# A nanobody against hydroxymyristoyl-ACP dehydratase

An aspartate sits in a loop of hydroxymyristoyl-ACP dehydratase from Actinomycetes, offering a negative charge beside strands that mix charged and greasy side chains. This patch was the site for a nanobody altered in successive rounds, each made from and compared with the best design so far, the incumbent. No affinities were measured: every structure and outcome here is a prediction.

Target sequence: MSTASPLGTALEPLRRDADGAVAAFTVDPADSVLLGHYPGFPVLPGVYLIEAADRTVKHWSEGGPAVRLTTVTRCQFLHPVYPSDRVVTEVTVTGADGDELVCQAQVRTGRGKVADVRLRYARETR

Starting nanobody: EVQLVESGGGLVQAGDSLRLSCTASGRNLEYENVAWFRQAPGKEREFVSVIRWFSEKTDYADSVRGRFSISADSAKNTVYLQMNSLKPEDTAVYYCAVVTASYGSGRWGVSGASHWGQGTQVTVSS

Computed backbone of the complex, before any changes:
């Protein structure tokens, strides 16, 4: 399997429990997205920090009902992310009544916090 | 493998302050949740406070909220519990542990805790 994402296919799991997970990703410096954004000054587009959060939530949910991202209710980008950066994301699942999950994500690199993201998911039944 | 060692306990008077330390060896705790528990004579071990090291989010038992403060120092691989306005009912052996969240009302309970330290005695006289 291949991916177009500059975060690649690998996820490094760091912690997983009943209300959250921590996972890491390394930004692929050779990814074509970074060539186009921006020539001579490559930075990771902010949408990929939302991807990091989403993949961390889906990692957290493995073994249970599938979850589908429905809404990004808050997104704050604080600092740029560069090629080869290690992106570490902690998600915390808050409010889990019924079929909906609310997740808070904090994203960091070696230079500090780069994003805060709040996400909502539909939990699928089988 | 992580080993936890508590220190800083002692005999104090009601109204005094005391700071407990929980120092880890073996590995850094930067992705872990670390909690303080306490056990008074004849009682069950109970949750006191937790810190999510990566995000720096904290939580407290209602009985200590506003009086106790938990923090972490990554350079020393140490978690602190600052205990202010101590009362005789705070008398207990205090333990630190690595914790994972569980579902239900006992989210930060002993069942999710591991790598317990040996404990440090706090005695508060009236």
């Amino acid at each position: 399997m291949s991916t177009a994402s500059p975060l690649g296919t690998a996820l490094e799991p760091l912690r997983r429990d009943a209300d959250g997970a921590v996972a890491a990703f390394t930004v692929d410096p050779a990814d074509s997205v970074l060539l186009g954004h921006y020539p001579g000054f490559p930075v990771l587009p902010g949408v990929y920090l939302i991807e990091a959060a989403d993949r961390t939530v889906k990692h957290w949910s493995e073994g249970g009902p599938a979850v589908r991202l429905t809404t990004v209710t808050r997104c704050q980008f604080l600092h740029p992310v560069y090629p080869s950066d290690r992106v570490v994301t902690e998600v915390t699942v808050t409010g889990a009544d019924g079929d909906e999950l609310v997740c808070q994500a904090q994203v960091r690199t070696g230079r500090g916090k780069v994003a805060d993201v709040r996400l909502r998911y539909a939990r699928e039944t089988r | 493998e992580v080993q936890l060692v508590e220190s800083g306990g002692g005999l104090v008077q009601a109204g005094d302050s005391l700071r407990l330390s929980c120092t880890a060896s073996g590995r850094n705790l930067e992705y872990e949740n670390v909690a303080w528990f306490r056990q008074a004579p004849g009682k069950e071990r109970e949750f006191v406070s937790v810190i999510r090291w990566f995000s720096e989010k904290t939580d407290y038992a209602d009985s200590v909220r506003g009086r106790f403060s938990i923090s972490a120092d990554s350079a020393k691989n140490t978690v602190y519990l600052q205990m202010n306005s101590l009362k005789p009912e705070d008398t207990a052996v205090y333990y630190c542990a690595v914790v994972t969240a569980s579902y239900g009302s006992g989210r930060w309970g002993v069942s999710g805790a591991s790598h317990w330290g040996q404990g440090t005695q706090v005695t508060v006289s009236s």

Numbering runs sequentially along each chain, without an antibody scheme. All substitutions are in the binder.

In the starting model, binder Arg52 and Arg107 formed salt bridges with that target aspartate, Asp19. In CDR1, Tyr31 lay against target Leu14 and Val88, and Asn33 hydrogen-bonded to target Asp17. In CDR2, Phe54 covered target Val88, Glu90 and Arg108. CDR3 ran along the target's Asp17–Asp19 stretch.

## Round 1: p.Glu32Asp + p.Thr100Asp + p.Tyr103His

The calculation neither favored nor disfavored this set, and the incumbent stayed. Binder position 32 only grazed target Arg15 with either acid. In CDR3, Asp100 kept threonine's contact with target Asp17 but brought like charges together, while His103 mostly lost tyrosine's contact with target Ala18. Gains elsewhere, including a hydrogen bond from the binder's Ser105 backbone to target Asp19, may have compensated.

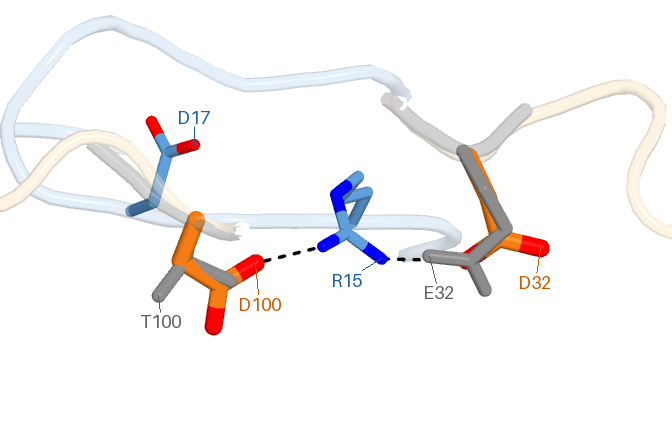
p.Thr100Asp and p.Glu32Asp near target Arg15 and Asp17, with old side chains gray, new ones orange and target residues blue. These views use one predicted model apiece and draw its polar contacts as dashes; the text goes by what most predictions agree on, which may be fewer bonds.

## Round 2: p.Tyr31Ser + p.Phe54Leu + p.Thr100Ala

The variant ranked lower, and no reliable binding geometry emerged. Binder Tyr31 and Phe54 had both rested on target Val88, and Thr100 on target Asp17. All the replacements were smaller, so lost surface coverage is a plausible cause.

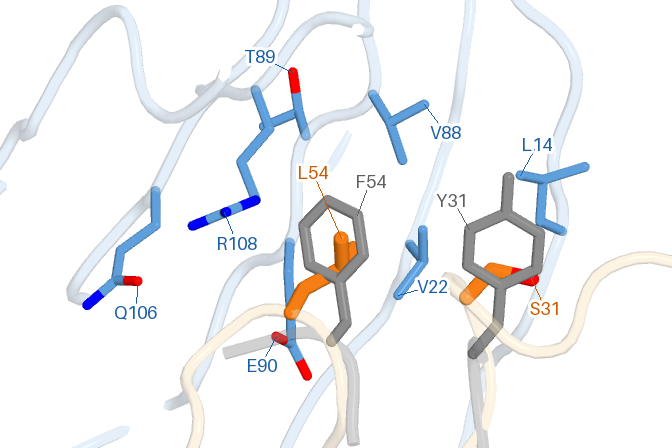
p.Phe54Leu and p.Tyr31Ser beside target Leu14, Val88, Glu90 and Arg108.

## Round 3: p.Asn33His + p.Thr100Val + p.Tyr103Phe

Predicted affinity increased, and this design became the incumbent. Binder His33 preserved asparagine's hydrogen bond to target Asp17, added one to Arg15, and leaned on Arg15 and Asp19. An imidazole can both donate and accept hydrogen bonds, which may suit such mixed charges.

Binder Val100 touched target Asp17 as threonine had. Phe103, lacking tyrosine's hydroxyl, extended its contact from target Ala18 to Asp17 and Trp60, an aromatic partner on a helix. Elsewhere, binder Trp108 met target Asp19, while binder Tyr31 lost a hydrogen bond to target Arg86. The gain cannot be assigned to one substitution.

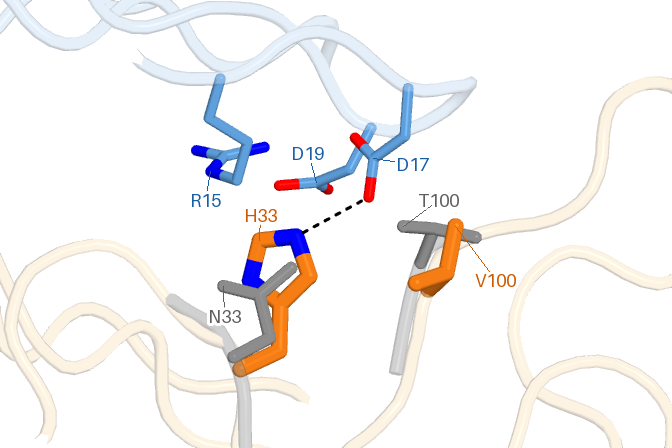
p.Asn33His and p.Thr100Val with target Arg15, Asp17 and Asp19.

## Round 4: p.Arg52Ser + p.Phe54Lys

This CDR2 pair was strongly disfavored by the calculation, which could not place the variant with confidence. Serine lacked the reach and charge for binder Arg52's salt bridge to target Asp19. Lysine might have paired with target Glu90, but it replaced a flat ring with a flexible cation near target Arg108.

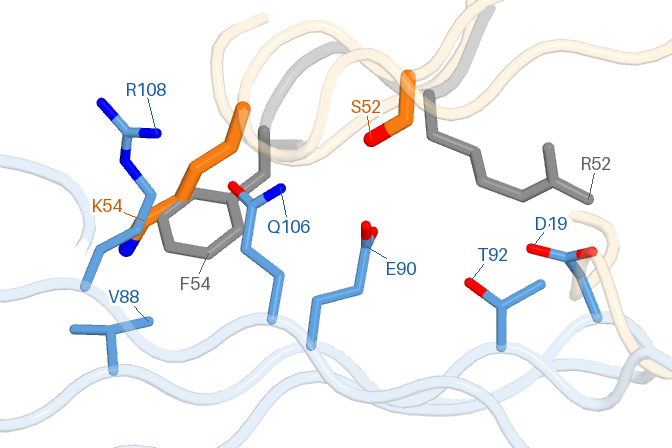
p.Phe54Lys and p.Arg52Ser, overlaid on the earlier pose, with target Asp19, Glu90 and Arg108.

## Round 5: p.Asn28Thr + p.Gly104Arg + p.Ser105Thr

Superior by the score, this set was carried forward. None of these positions, one in CDR1 and two in CDR3, touched the target consistently before or after. Binder Phe103 gained contact with target Arg16, while binder Arg107 lost its salt bridge to target Asp19. Altered loop shape is conceivable, but the contacts do not explain the result.

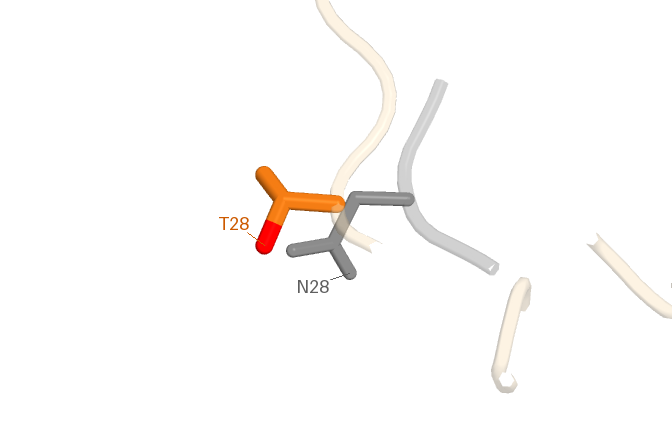
p.Asn28Thr, with no target residue near enough to draw.

## Round 6: p.Ser55His + p.Val100Tyr

These substitutions were expected to hurt badly, and the pose became uncertain. Binder Ser55 in CDR2 had hydrogen-bonded to target Glu90, while Val100 by now only brushed target Asp17. Each gave way to a bulky ring, which may have crowded the interface.

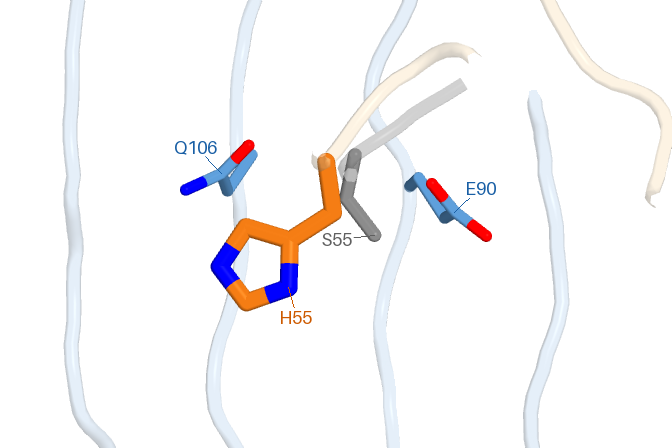
p.Ser55His beside target Glu90 and Gln106.

## Round 7: p.Arg52Thr + p.Ser102Glu

Predicted affinity decreased sharply, with no dependable pose. Threonine could not reproduce binder Arg52's ion pair with target Asp19. Glutamate replaced a CDR3 serine that just grazed target Ala18, adding negative charge near an acidic stretch. Both changes plausibly worsened the electrostatic match.

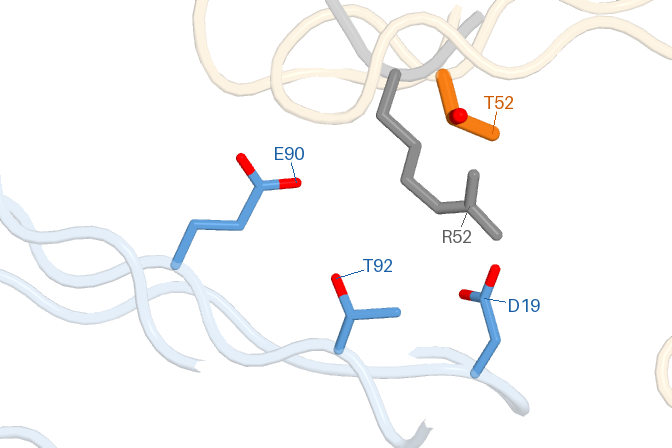
p.Arg52Thr with target Asp19, Glu90 and Thr92.

## Round 8: p.His33Asp + p.Phe54Tyr + p.Lys57Ala

The design ranked far lower and had no settled placement. Aspartate put a carboxylate where binder His33 had met target Asp17 and Asp19, inviting repulsion. Tyrosine added a hydroxyl to the ring lying on target Val88, Glu90 and Arg108. Alanine removed the hydrogen bond from binder Lys57, in CDR2, to target Gln104.

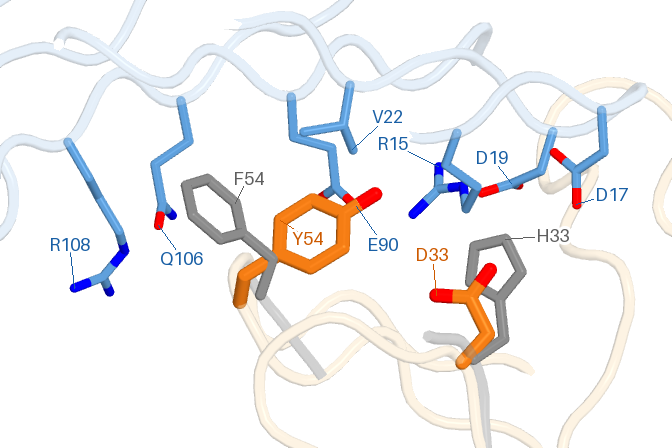
p.Phe54Tyr and p.His33Asp, overlaid on the earlier pose, with target Asp17, Asp19, Glu90 and Arg108.

## Round 9: p.Lys57Gly + p.Gly109Thr

The calculation favored this pair, making it the new incumbent. Binder Gly57 gave up lysine's hydrogen bond to target Gln104, so that bond appeared dispensable, pointing to the other substitutions in round 8. Position 109 in CDR3 made no lasting target contact either way. Binder Arg52, Ala101 and Arg107 gained packing against target Glu90, Asp17 and Asp19, respectively, suggesting that the loops had settled closer.

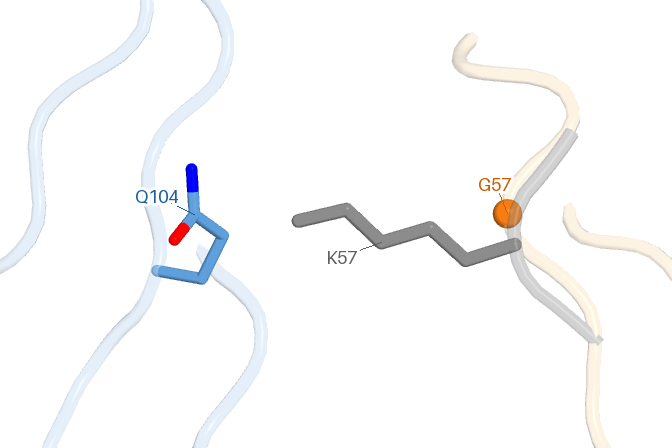
p.Lys57Gly near target Gln104.

## Round 10: p.Tyr31Ile + p.Ser102Phe + p.Arg107Ser

This combination was far inferior by the score and yielded no trustworthy complex. In the incumbent, binder Tyr31 covered target Leu14 and Val22, its backbone bonding to Arg15. Binder Arg107, again salt-bridged to target Asp19, also bonded to the target's Val93 backbone. Isoleucine lacked the ring, serine lacked the charge, and Phe102 added bulk beside target Ala18; any could have contributed.

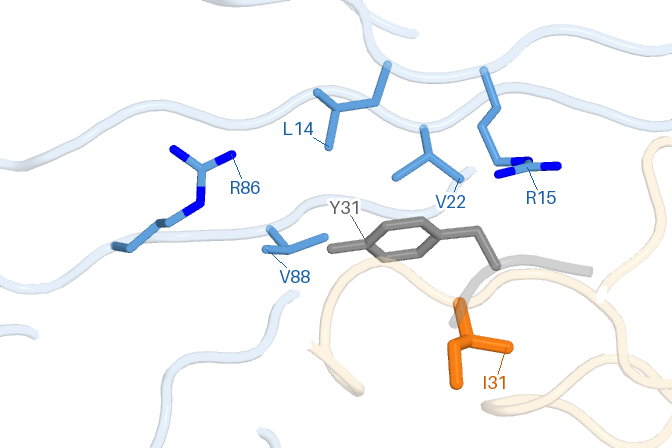
p.Tyr31Ile with target Leu14, Arg15 and Val22.

## Round 11: p.His33Tyr + p.Arg107Leu

A steep decrease in predicted affinity followed, with the pose left unresolved. Tyrosine was probably too long to reproduce binder His33's hydrogen bonds to target Arg15 and Asp17. Leucine offered only hydrocarbon where binder Arg107 had balanced target Asp19.

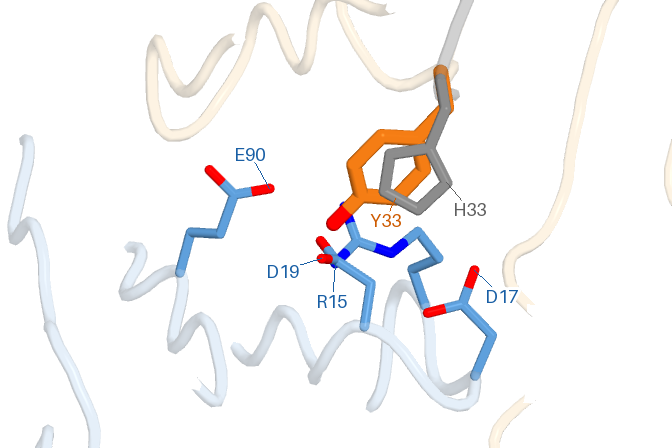
p.His33Tyr, overlaid on the earlier pose, with target Arg15, Asp17 and Asp19.

## Round 12: p.Tyr31Leu + p.Trp108Phe

Both substitutions kept hydrophobic character, yet the pair was heavily disfavored and could not be reliably positioned. Binder Tyr31 had lain on target Leu14 and Val22, and binder Trp108, in CDR3, against target Asp19. The smaller replacements may have left these surfaces poorly covered.

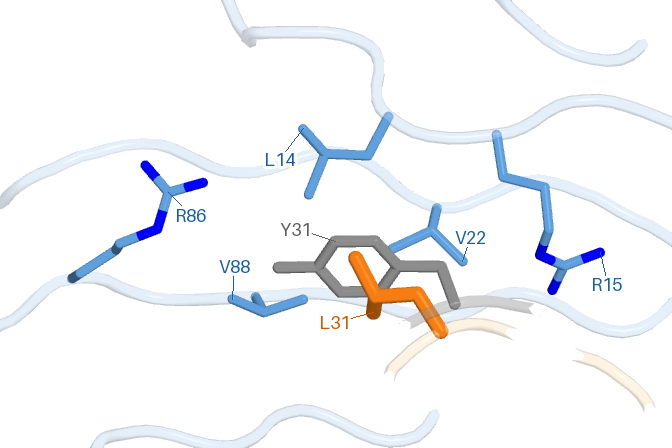
p.Tyr31Leu beside target Leu14, Arg15 and Val22.

## Round 13: p.Ser55Thr + p.Ser102Met

The variant ranked much lower, without a convincing pose. Binder Ser55 had bonded to target Glu90 and nestled against Gln106; threonine kept the hydroxyl but added a branch. Methionine lengthened position 102 beside target Ala18. Either site may have little spare room.

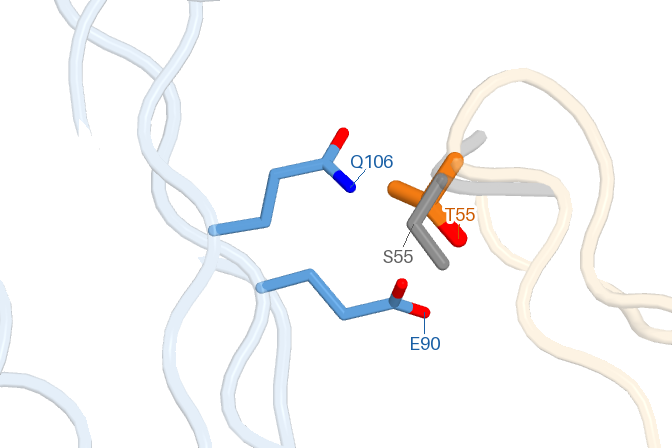
p.Ser55Thr, overlaid on the earlier pose, with target Glu90 and Gln106.

## Round 14: p.Tyr31Trp + p.Phe54Pro

The pair was expected to hurt severely, and no firm placement was found. Tryptophan enlarged the binder ring over target Leu14 and Val22. Proline removed the ring over target Val88, Glu90 and Arg108 and constrained the CDR2 backbone, which alone could account for the decline.

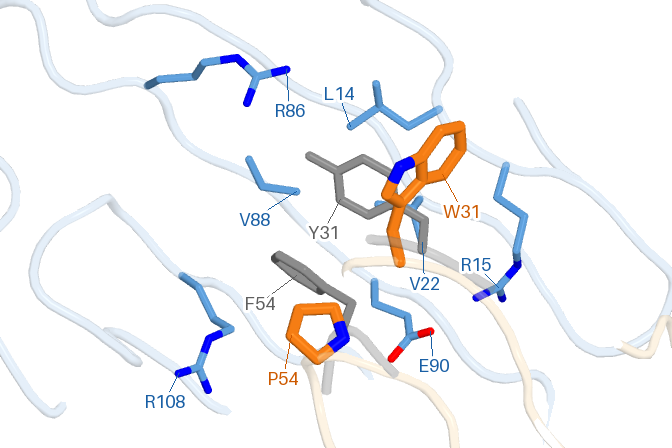
p.Tyr31Trp and p.Phe54Pro, overlaid on the earlier pose, with target Leu14, Val22, Val88 and Arg108.

## Round 15: p.Arg52Tyr + p.Phe54Gly + p.Phe103Ile

By the score this design was greatly inferior, and its geometry was uncertain. Tyrosine removed the binder's positive charge at 52, facing target Asp19, and glycine left no side chain to cover target Val88. Isoleucine replaced the CDR3 ring that had spanned target Arg16, Asp17, Ala18 and Trp60.

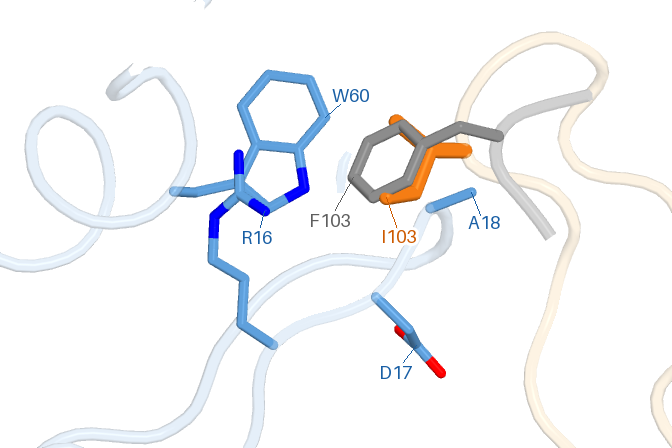
p.Phe103Ile, overlaid on the earlier pose, with target Arg16, Asp17, Ala18 and Trp60.

## Round 16: p.Ser55Asn + p.Phe103Ile

Predicted affinity decreased greatly, again without a credible pose. Asparagine could donate a hydrogen bond to target Glu90 but was larger than binder Ser55. Branched Ile103 probably matched target Trp60 and its surroundings less well than a flat ring, although this substitution was never tried alone.

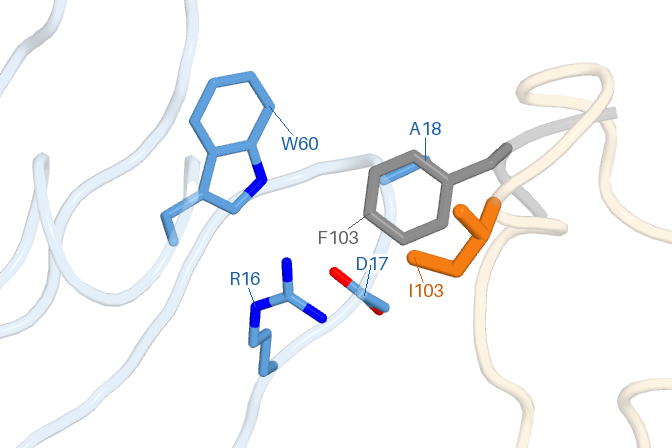
p.Phe103Ile beside target Arg16, Asp17, Ala18 and Trp60.

## The final design and the target's preferences

The best design was that of round 9, which ranked far higher than the start and had a confidently predicted interface. It carried p.Asn28Thr + p.Asn33His + p.Lys57Gly + p.Thr100Val + p.Tyr103Phe + p.Gly104Arg + p.Ser105Thr + p.Gly109Thr.

Final nanobody: EVQLVESGGGLVQAGDSLRLSCTASGRTLEYEHVAWFRQAPGKEREFVSVIRWFSEGTDYADSVRGRFSISADSAKNTVYLQMNSLKPEDTAVYYCAVVVASFRTGRWTVSGASHWGQGTQVTVSS

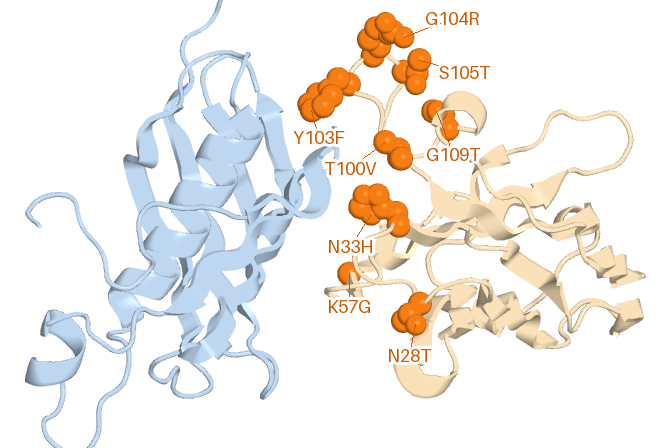
The final complex, target pale blue and binder pale orange, with side chains that differ from the start as orange spheres.

Because substitutions always came in groups, preferences at single positions remain inferences. The predictions favored binder arginines at 52 and 107 around target Asp19, supported by Trp108, and histidine at 33 linking target Arg15 and Asp17. They favored aromatic binder side chains at 31, 54 and 103: tyrosine over target Leu14 and Val22, phenylalanine over target Val88, Glu90 and Arg108, and phenylalanine against target Trp60. Binder Ser55 supplied a compact donor to target Glu90, and the binder's Ala101 backbone bonded to target Asp17 and Ala18.

The predictions argued against removing those arginines, exchanging those rings for non-aromatic side chains, enlarging Ser55 or Ser102, and placing aspartate or tyrosine at 33. Variation was better received at binder positions 28, 57, 104, 105 and 109, outside the final contact surface.